Engineer: The target is UPF0102 protein ENR17_00985 from Bacteroidota, possibly just one domain of it: MPSNLETGKQGEQIATEFLEAKGWRIAERNWRAGRGEIDLIAWAEERLLVFVEVKTRAGDGFGGPEEAVDARKQDIMARTAGAYMEHIGYDWEIRFDIVAVLLKGDKVLEIRHVEDAFFPM

The starting minibinder is: MDEMREQFANVLKMNSLSDAIAFAALLFKQYGQDIYDLVKEVSPEAAPKNKDSYVVEIASALMEELGRLR

Predicted complex (target, then binder):
Amino acid sequence: MPSNLETGKQGEQIATEFLEAKGWRIAERNWRAGRGEIDLIAWAEERLLVFVEVKTRAGDGFGGPEEAVDARKQDIMARTAGAYMEHIGYDWEIRFDIVAVLLKGDKVLEIRHVEDAFFPM
Amino acid sequence: MDEMREQFANVLKMNSLSDAIAFAALLFKQYGQDIYDLVKEVSPEAAPKNKDSYVVEIASALMEELGRLR
């Protein structure tokens, strides 16, 4: 079985290709600021910047709802997203999404895109 | 082939057309030869000469048909 690192890299690549097939433009992968990292940063539209958490699982099925991002990680992601917005001088609409990828070996079995998956007000 | 059909059936269950199109495109890359063979069987005139140039055209055509079935 592939390592967790290899599975995570595969899932991120699949999520990239998935979002690009939807017409999104990927701006960054694994963008870091301070102690935070955002898996994907993408433009869904000209004035909609989306910060994406990629959840990758290996197995026969998801079994249930996508794993939630806990409050601590949500806070770190929000701060990291804020740093990115300042970095590029962007102050329009943003969103936080989850892309869940289910793999069996090198085949994608299922993919779910949860738009506006968590915070903020 | 049975796994491929099951996964394309899952495309029909998706709530977003753009998600369905995107997933179908991923499945095409995953099962390219099988999909290419199916298109040639169903519509020989529509099949391009090369599988590599075919990905976007096949995915779009399949998603248009899936869209009509929803």

Analyst: All structures and binding outcomes here are computed predictions, not assay results.

Engineer: What's your verdict on the binder mutations p.Ala22Val and p.Gln30Lys together?

Analyst: A predicted hindrance, with no reliable placement on the target. In the starting design, both sit in the binder's second helix: Ala22 nestles against target Phe18, Ala21 and Lys22, while Gln30 meets target Lys107 and hydrogen-bonds to Val108's backbone. Valine may crowd the first site, or lysine may repel Lys107.

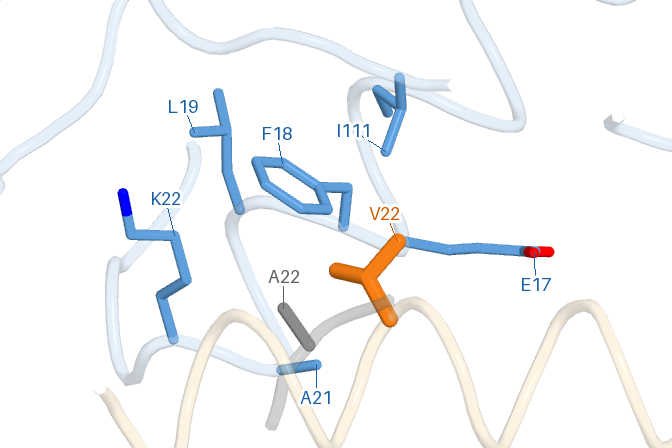
Mutation p.Ala22Val, overlaid on the earlier pose near target Phe18, Ala21 and Lys22, with the old side chain gray, the new orange and the target blue. The close-ups each come from a single predicted structure, whose polar contacts are dashed; some don't hold up in repeat predictions, and the text doesn't count them.

Engineer: Does p.Ala25Lys help or hurt?

Analyst: It helps predicted binding greatly and becomes the current lead. Binder Ala25, in the second helix, only grazes target Ala21, whereas lysine rests against it. Its long hydrocarbon stem plausibly covers surface that alanine cannot reach, though that seems little to explain so large a gain.

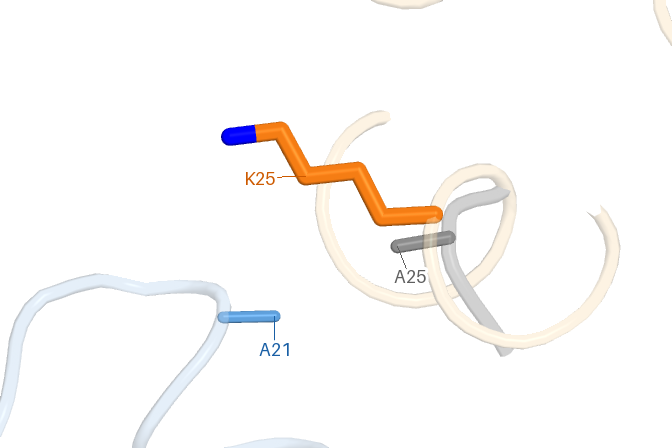
Mutation p.Ala25Lys beside target Ala21.

Engineer: Do p.Phe23Ile and p.Lys25Val raise, lower or preserve binding?

Analyst: They lower it sharply in the prediction, leaving no trustworthy pose. In the lead, Phe23 of the binder's second helix spans the target strand from Val108 to Ile111, and Lys25 reaches target Ala21. Shorter, branched replacements may sacrifice both contacts.

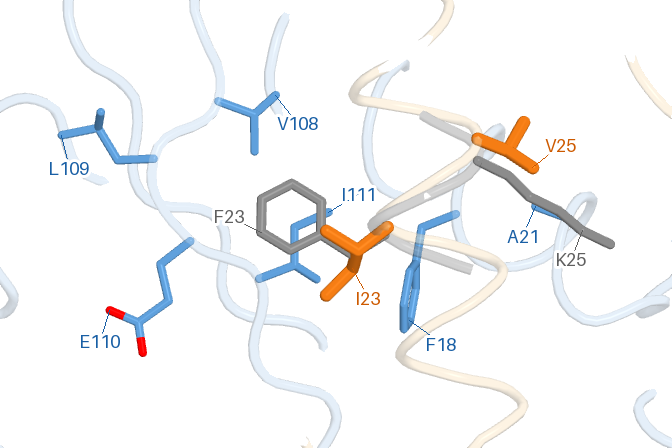
Mutations p.Phe23Ile and p.Lys25Val near target Ala21 and Val108 to Ile111.

Engineer: Suppose p.Phe23Leu goes in alone. What happens to binding?

Analyst: Predicted binding decreases. Leucine keeps target Val108 and Ile111 but misses Leu109 and Glu110, and binder Glu6 also loses Leu109. A greasy side chain apparently isn't enough without the ring's breadth.

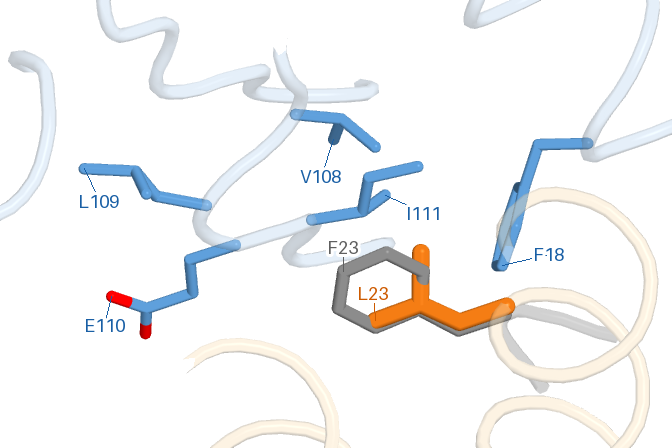
Mutation p.Phe23Leu beside target Val108 to Ile111.

Engineer: Are p.Gln7Glu and p.Met14Phe a help, a hindrance or neither?

Analyst: A major hindrance in the model, and the docking becomes uncertain. Gln7, in the binder's first helix, touches target Leu109 and hydrogen-bonds to Val108's backbone, while the loop residue Met14 leans on target Phe18. Glutamate lacks glutamine's hydrogen-bond donor, and a rigid ring may not fit where methionine bends. Either could be responsible.

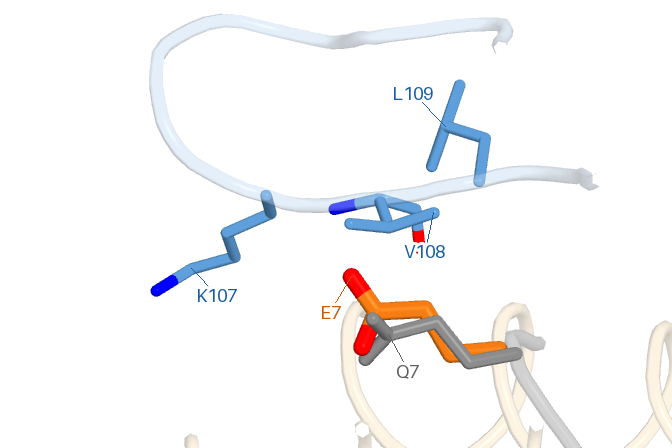
Mutation p.Gln7Glu near target Lys107, Val108 and Leu109.

Engineer: Do p.Ser18Gln and p.Leu26Phe help or hurt?

Analyst: They hurt predicted binding. Both lie in the binder's second helix. Ser18 hardly reaches target Lys22, whereas glutamine contacts it and hydrogen-bonds to its backbone. Leu26 lies against target Glu17 and Phe18; phenylalanine keeps Glu17 but trades Phe18 for Ile14 and Val108. Losing Phe18 may outweigh the additions.

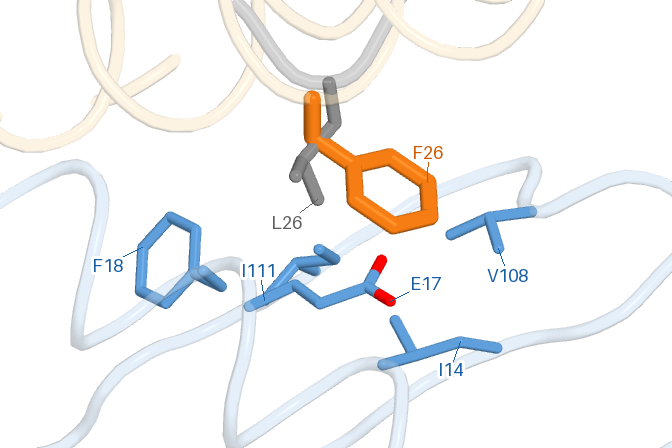
Mutation p.Leu26Phe among target Ile14, Glu17, Phe18 and Val108.

Engineer: Does p.Leu26Val raise, lower or preserve binding?

Analyst: It roughly preserves modelled binding, so the lead stands. Valine retains target Glu17 and Phe18, and binder Lys29 picks up Glu17. A smaller aliphatic side chain seems sufficient here.

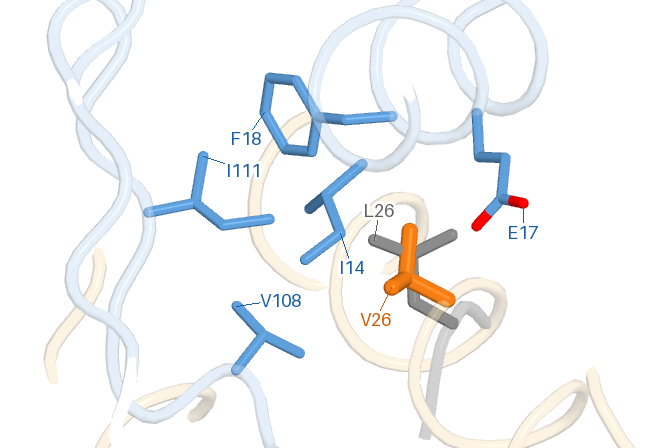
Mutation p.Leu26Val near target Glu17 and Phe18.

Engineer: What happens with p.Asn10Met and p.Phe23Met?

Analyst: Predicted binding drops. Asn10, in the binder's first helix, hydrogen-bonds to target Leu109's backbone; methionine instead touches Glu110. Met23 keeps only Val108 and Ile111, as leucine does, and binder Glu6 again loses Leu109. Both mutations probably loosen the hold on the strand.

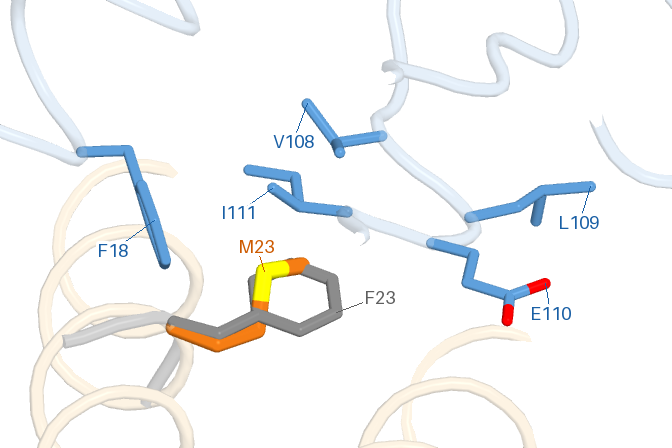
Mutation p.Phe23Met beside target Val108 to Ile111.

Engineer: Your verdict on p.Met14Glu with p.Leu26Phe?

Analyst: A severe predicted hindrance, with no dependable binding arrangement. In the lead, binder Met14 and Leu26 both contact target Phe18. Putting a charge beside that ring while enlarging position 26 may disrupt the hydrophobic patch twice over.

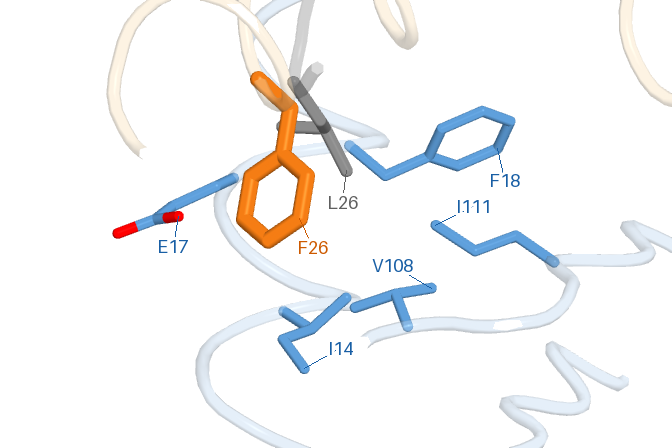
Mutation p.Leu26Phe near target Ile14, Glu17 and Phe18.

Engineer: Do p.Glu3Met and p.Leu26Val help or hurt?

Analyst: They help in the prediction, and both join the current lead. Glu3, in the binder's first helix, forms a salt bridge with target Lys107. Methionine gives that up but lies against both Lys104 and Lys107, presumably along their hydrocarbon stems. Val26 keeps target Glu17 and Phe18 and adds Ile14. Since p.Leu26Val alone is neutral, methionine likely drives the gain, though it may depend on the pairing.

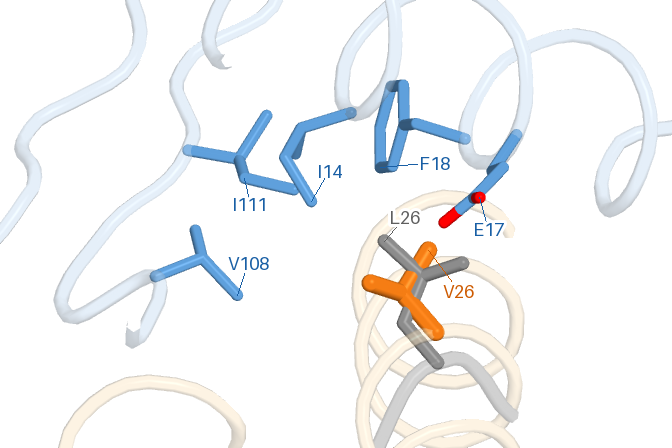
Mutation p.Leu26Val among target Ile14, Glu17 and Phe18.

Engineer: Do p.Ser18Thr and p.Phe23Leu raise, lower or preserve binding?

Analyst: They lower predicted binding steeply. Threonine makes fuller contact with target Lys22 than serine does. But Phe23 in this lead bridges target Phe18 and Val108 to Ile111, and leucine retains only Ile111, the likelier source of trouble.

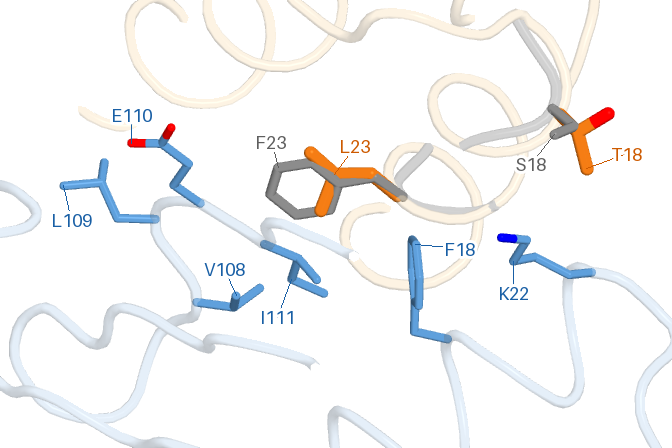
Mutations p.Ser18Thr and p.Phe23Leu near target Phe18, Lys22 and Val108 to Ile111.

Engineer: Suppose p.Val39Ala goes in. What happens?

Analyst: Modelled binding falls a long way. Neither residue, in the binder's third helix, touches the target consistently, so contacts don't explain it. Valine may support the binder's own fold.

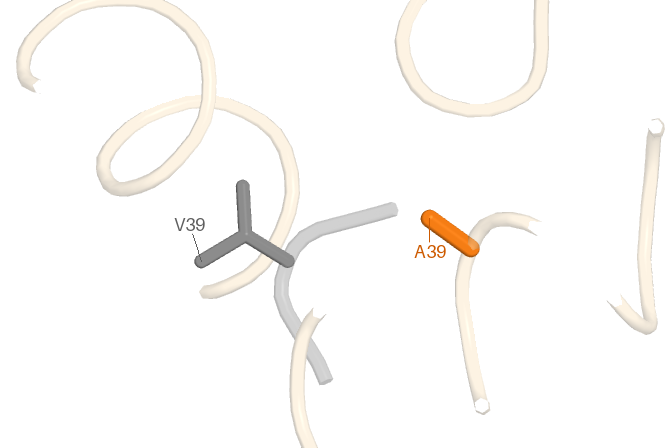
Mutation p.Val39Ala, with the old binder overlaid on the new pose and no target residue close enough to draw.

Engineer: Are p.Glu6Asp and p.Ala22Leu a help or a hindrance?

Analyst: A large predicted hindrance, and the pose becomes unreliable. Glu6, in the binder's first helix, reaches target Leu109, and aspartate may fall short. Leucine may overfill Ala22's niche against target Phe18, Ala21 and Lys22. That echoes the valine candidate, but neither isolates position 22.

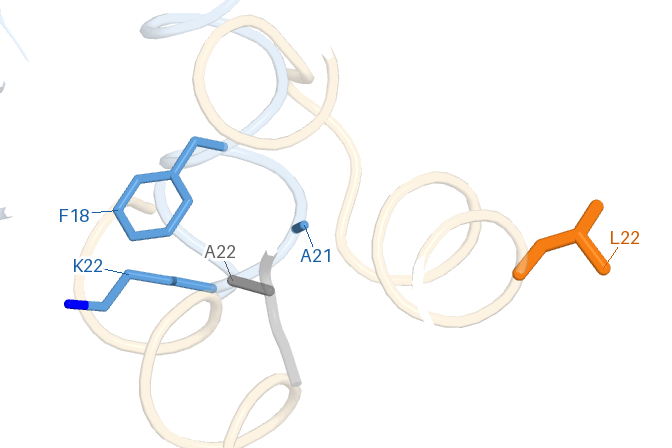
Mutation p.Ala22Leu, overlaid on the earlier pose near target Phe18, Ala21 and Lys22.

Engineer: Does p.Asn15Glu help or hurt?

Analyst: Neither, by the prediction, and it isn't kept. This binder loop position makes no lasting target contact with either side chain, so the added charge probably faces solvent.

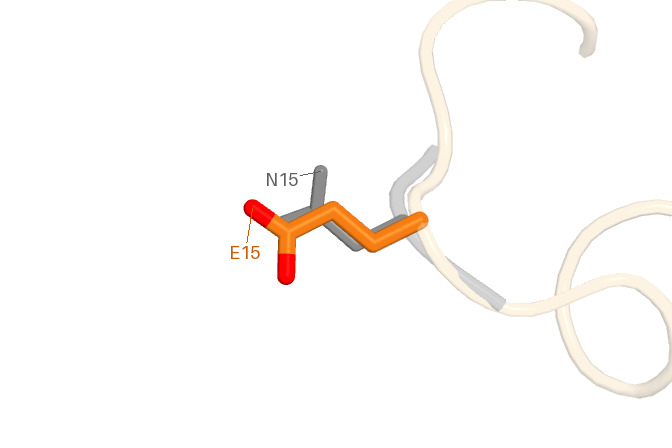
Mutation p.Asn15Glu, with no target residue close enough to draw.

Engineer: Do p.Ser18Thr and p.Val42Thr raise, lower or preserve binding?

Analyst: They lower it greatly in the model, which finds no convincing placement. In the lead, Ser18 only brushes target Lys22, and Val42, in a binder loop, has no stable target contact. The interface offers little explanation; either threonine might unsettle the binder itself.

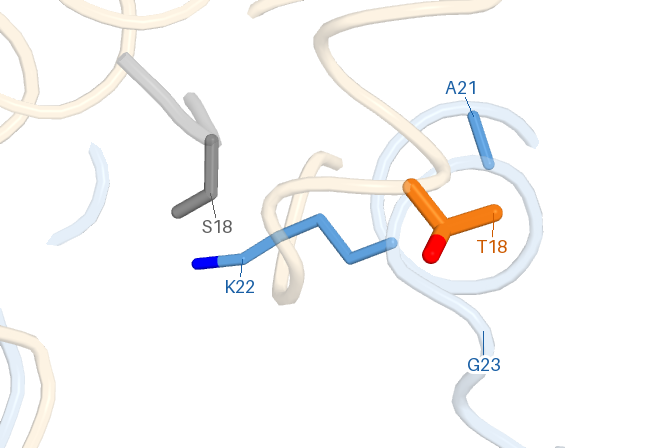
Mutation p.Ser18Thr, overlaid on the earlier pose near target Ala21, Lys22 and Gly23.

Engineer: What happens with p.Phe23Tyr and p.Gln30Glu?

Analyst: Predicted binding decreases. Tyrosine keeps most of phenylalanine's contacts and hydrogen-bonds to the backbone of target Leu109 and Glu110, while Glu30 turns glutamine's contact with target Lys107 into a salt bridge. Those gains don't explain a decline, though stripping water from the new polar groups may cost more than they return.

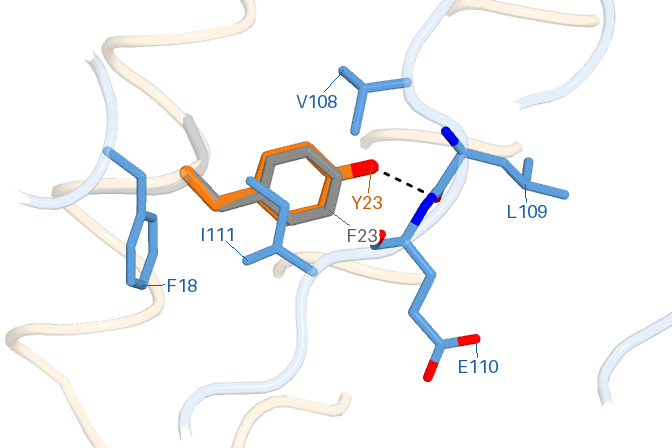
Mutation p.Phe23Tyr beside target Phe18 and Val108 to Ile111.

Engineer: And your verdict on p.Phe23Leu alone in this lead?

Analyst: A major predicted hindrance. Leucine holds target Ile111 but loses Phe18 and Val108 to Glu110. This mutation therefore suffices for a large drop without p.Ser18Thr, probably because it cannot bridge the target's helix and strand.

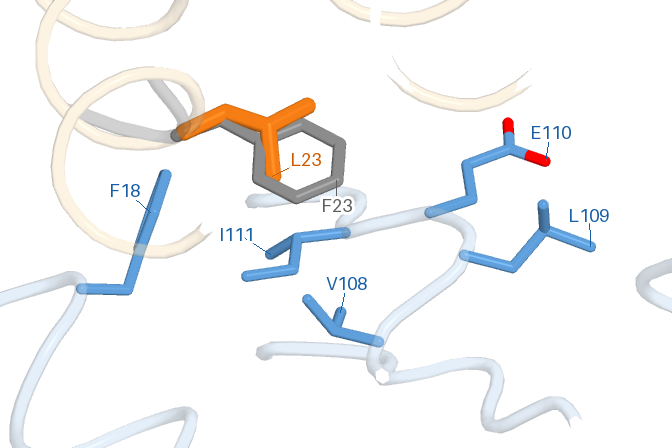
Mutation p.Phe23Leu near target Phe18 and Val108 to Ile111.

Engineer: Which design comes out best, and what does this target want?

Analyst: The best carries p.Glu3Met, p.Ala25Lys and p.Leu26Val, with a confidently modelled interface and far better predicted binding than the start: MDMMREQFANVLKMNSLSDAIAFAKVLFKQYGQDIYDLVKEVSPEAAPKNKDSYVVEIASALMEELGRLR

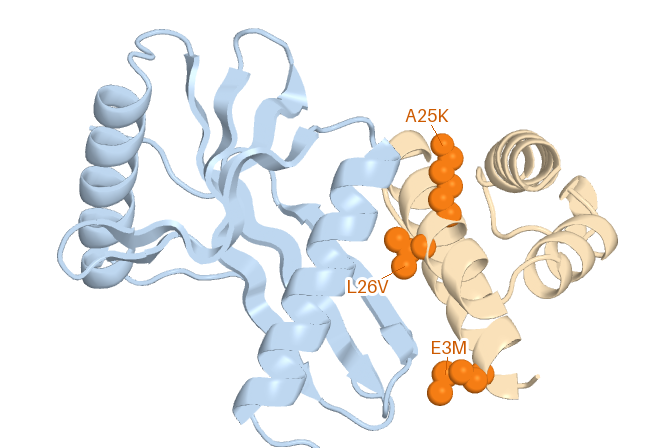
The final complex, target pale blue and binder pale orange, with side chains that differ from the start as orange spheres.

The predictions favor a binder that covers the target's helix around Phe18 and its strand from Lys107 to Ile111, with phenylalanine at binder position 23 spanning both. Against the helix, they favor long Lys25 over target Ala21 and valine or leucine at 26. Along the strand, they favor Met3 beside target Lys104 and Lys107.

Evidence from paired mutations, which is less certain, supports keeping small Ala22, flexible Met14, Ser18, Glu6, neutral Gln30, and the amides Gln7 and Asn10 that bond to the target's backbone. Binder Asp19, never varied, touches target Phe18 and forms a salt bridge with Lys22.

The predictions argue against aliphatic replacements for Phe23, against trimming Val39 despite its lack of target contact, and tentatively against extra bulk at 22 or 26. Nor does an added hydrogen bond or salt bridge guarantee better predicted binding.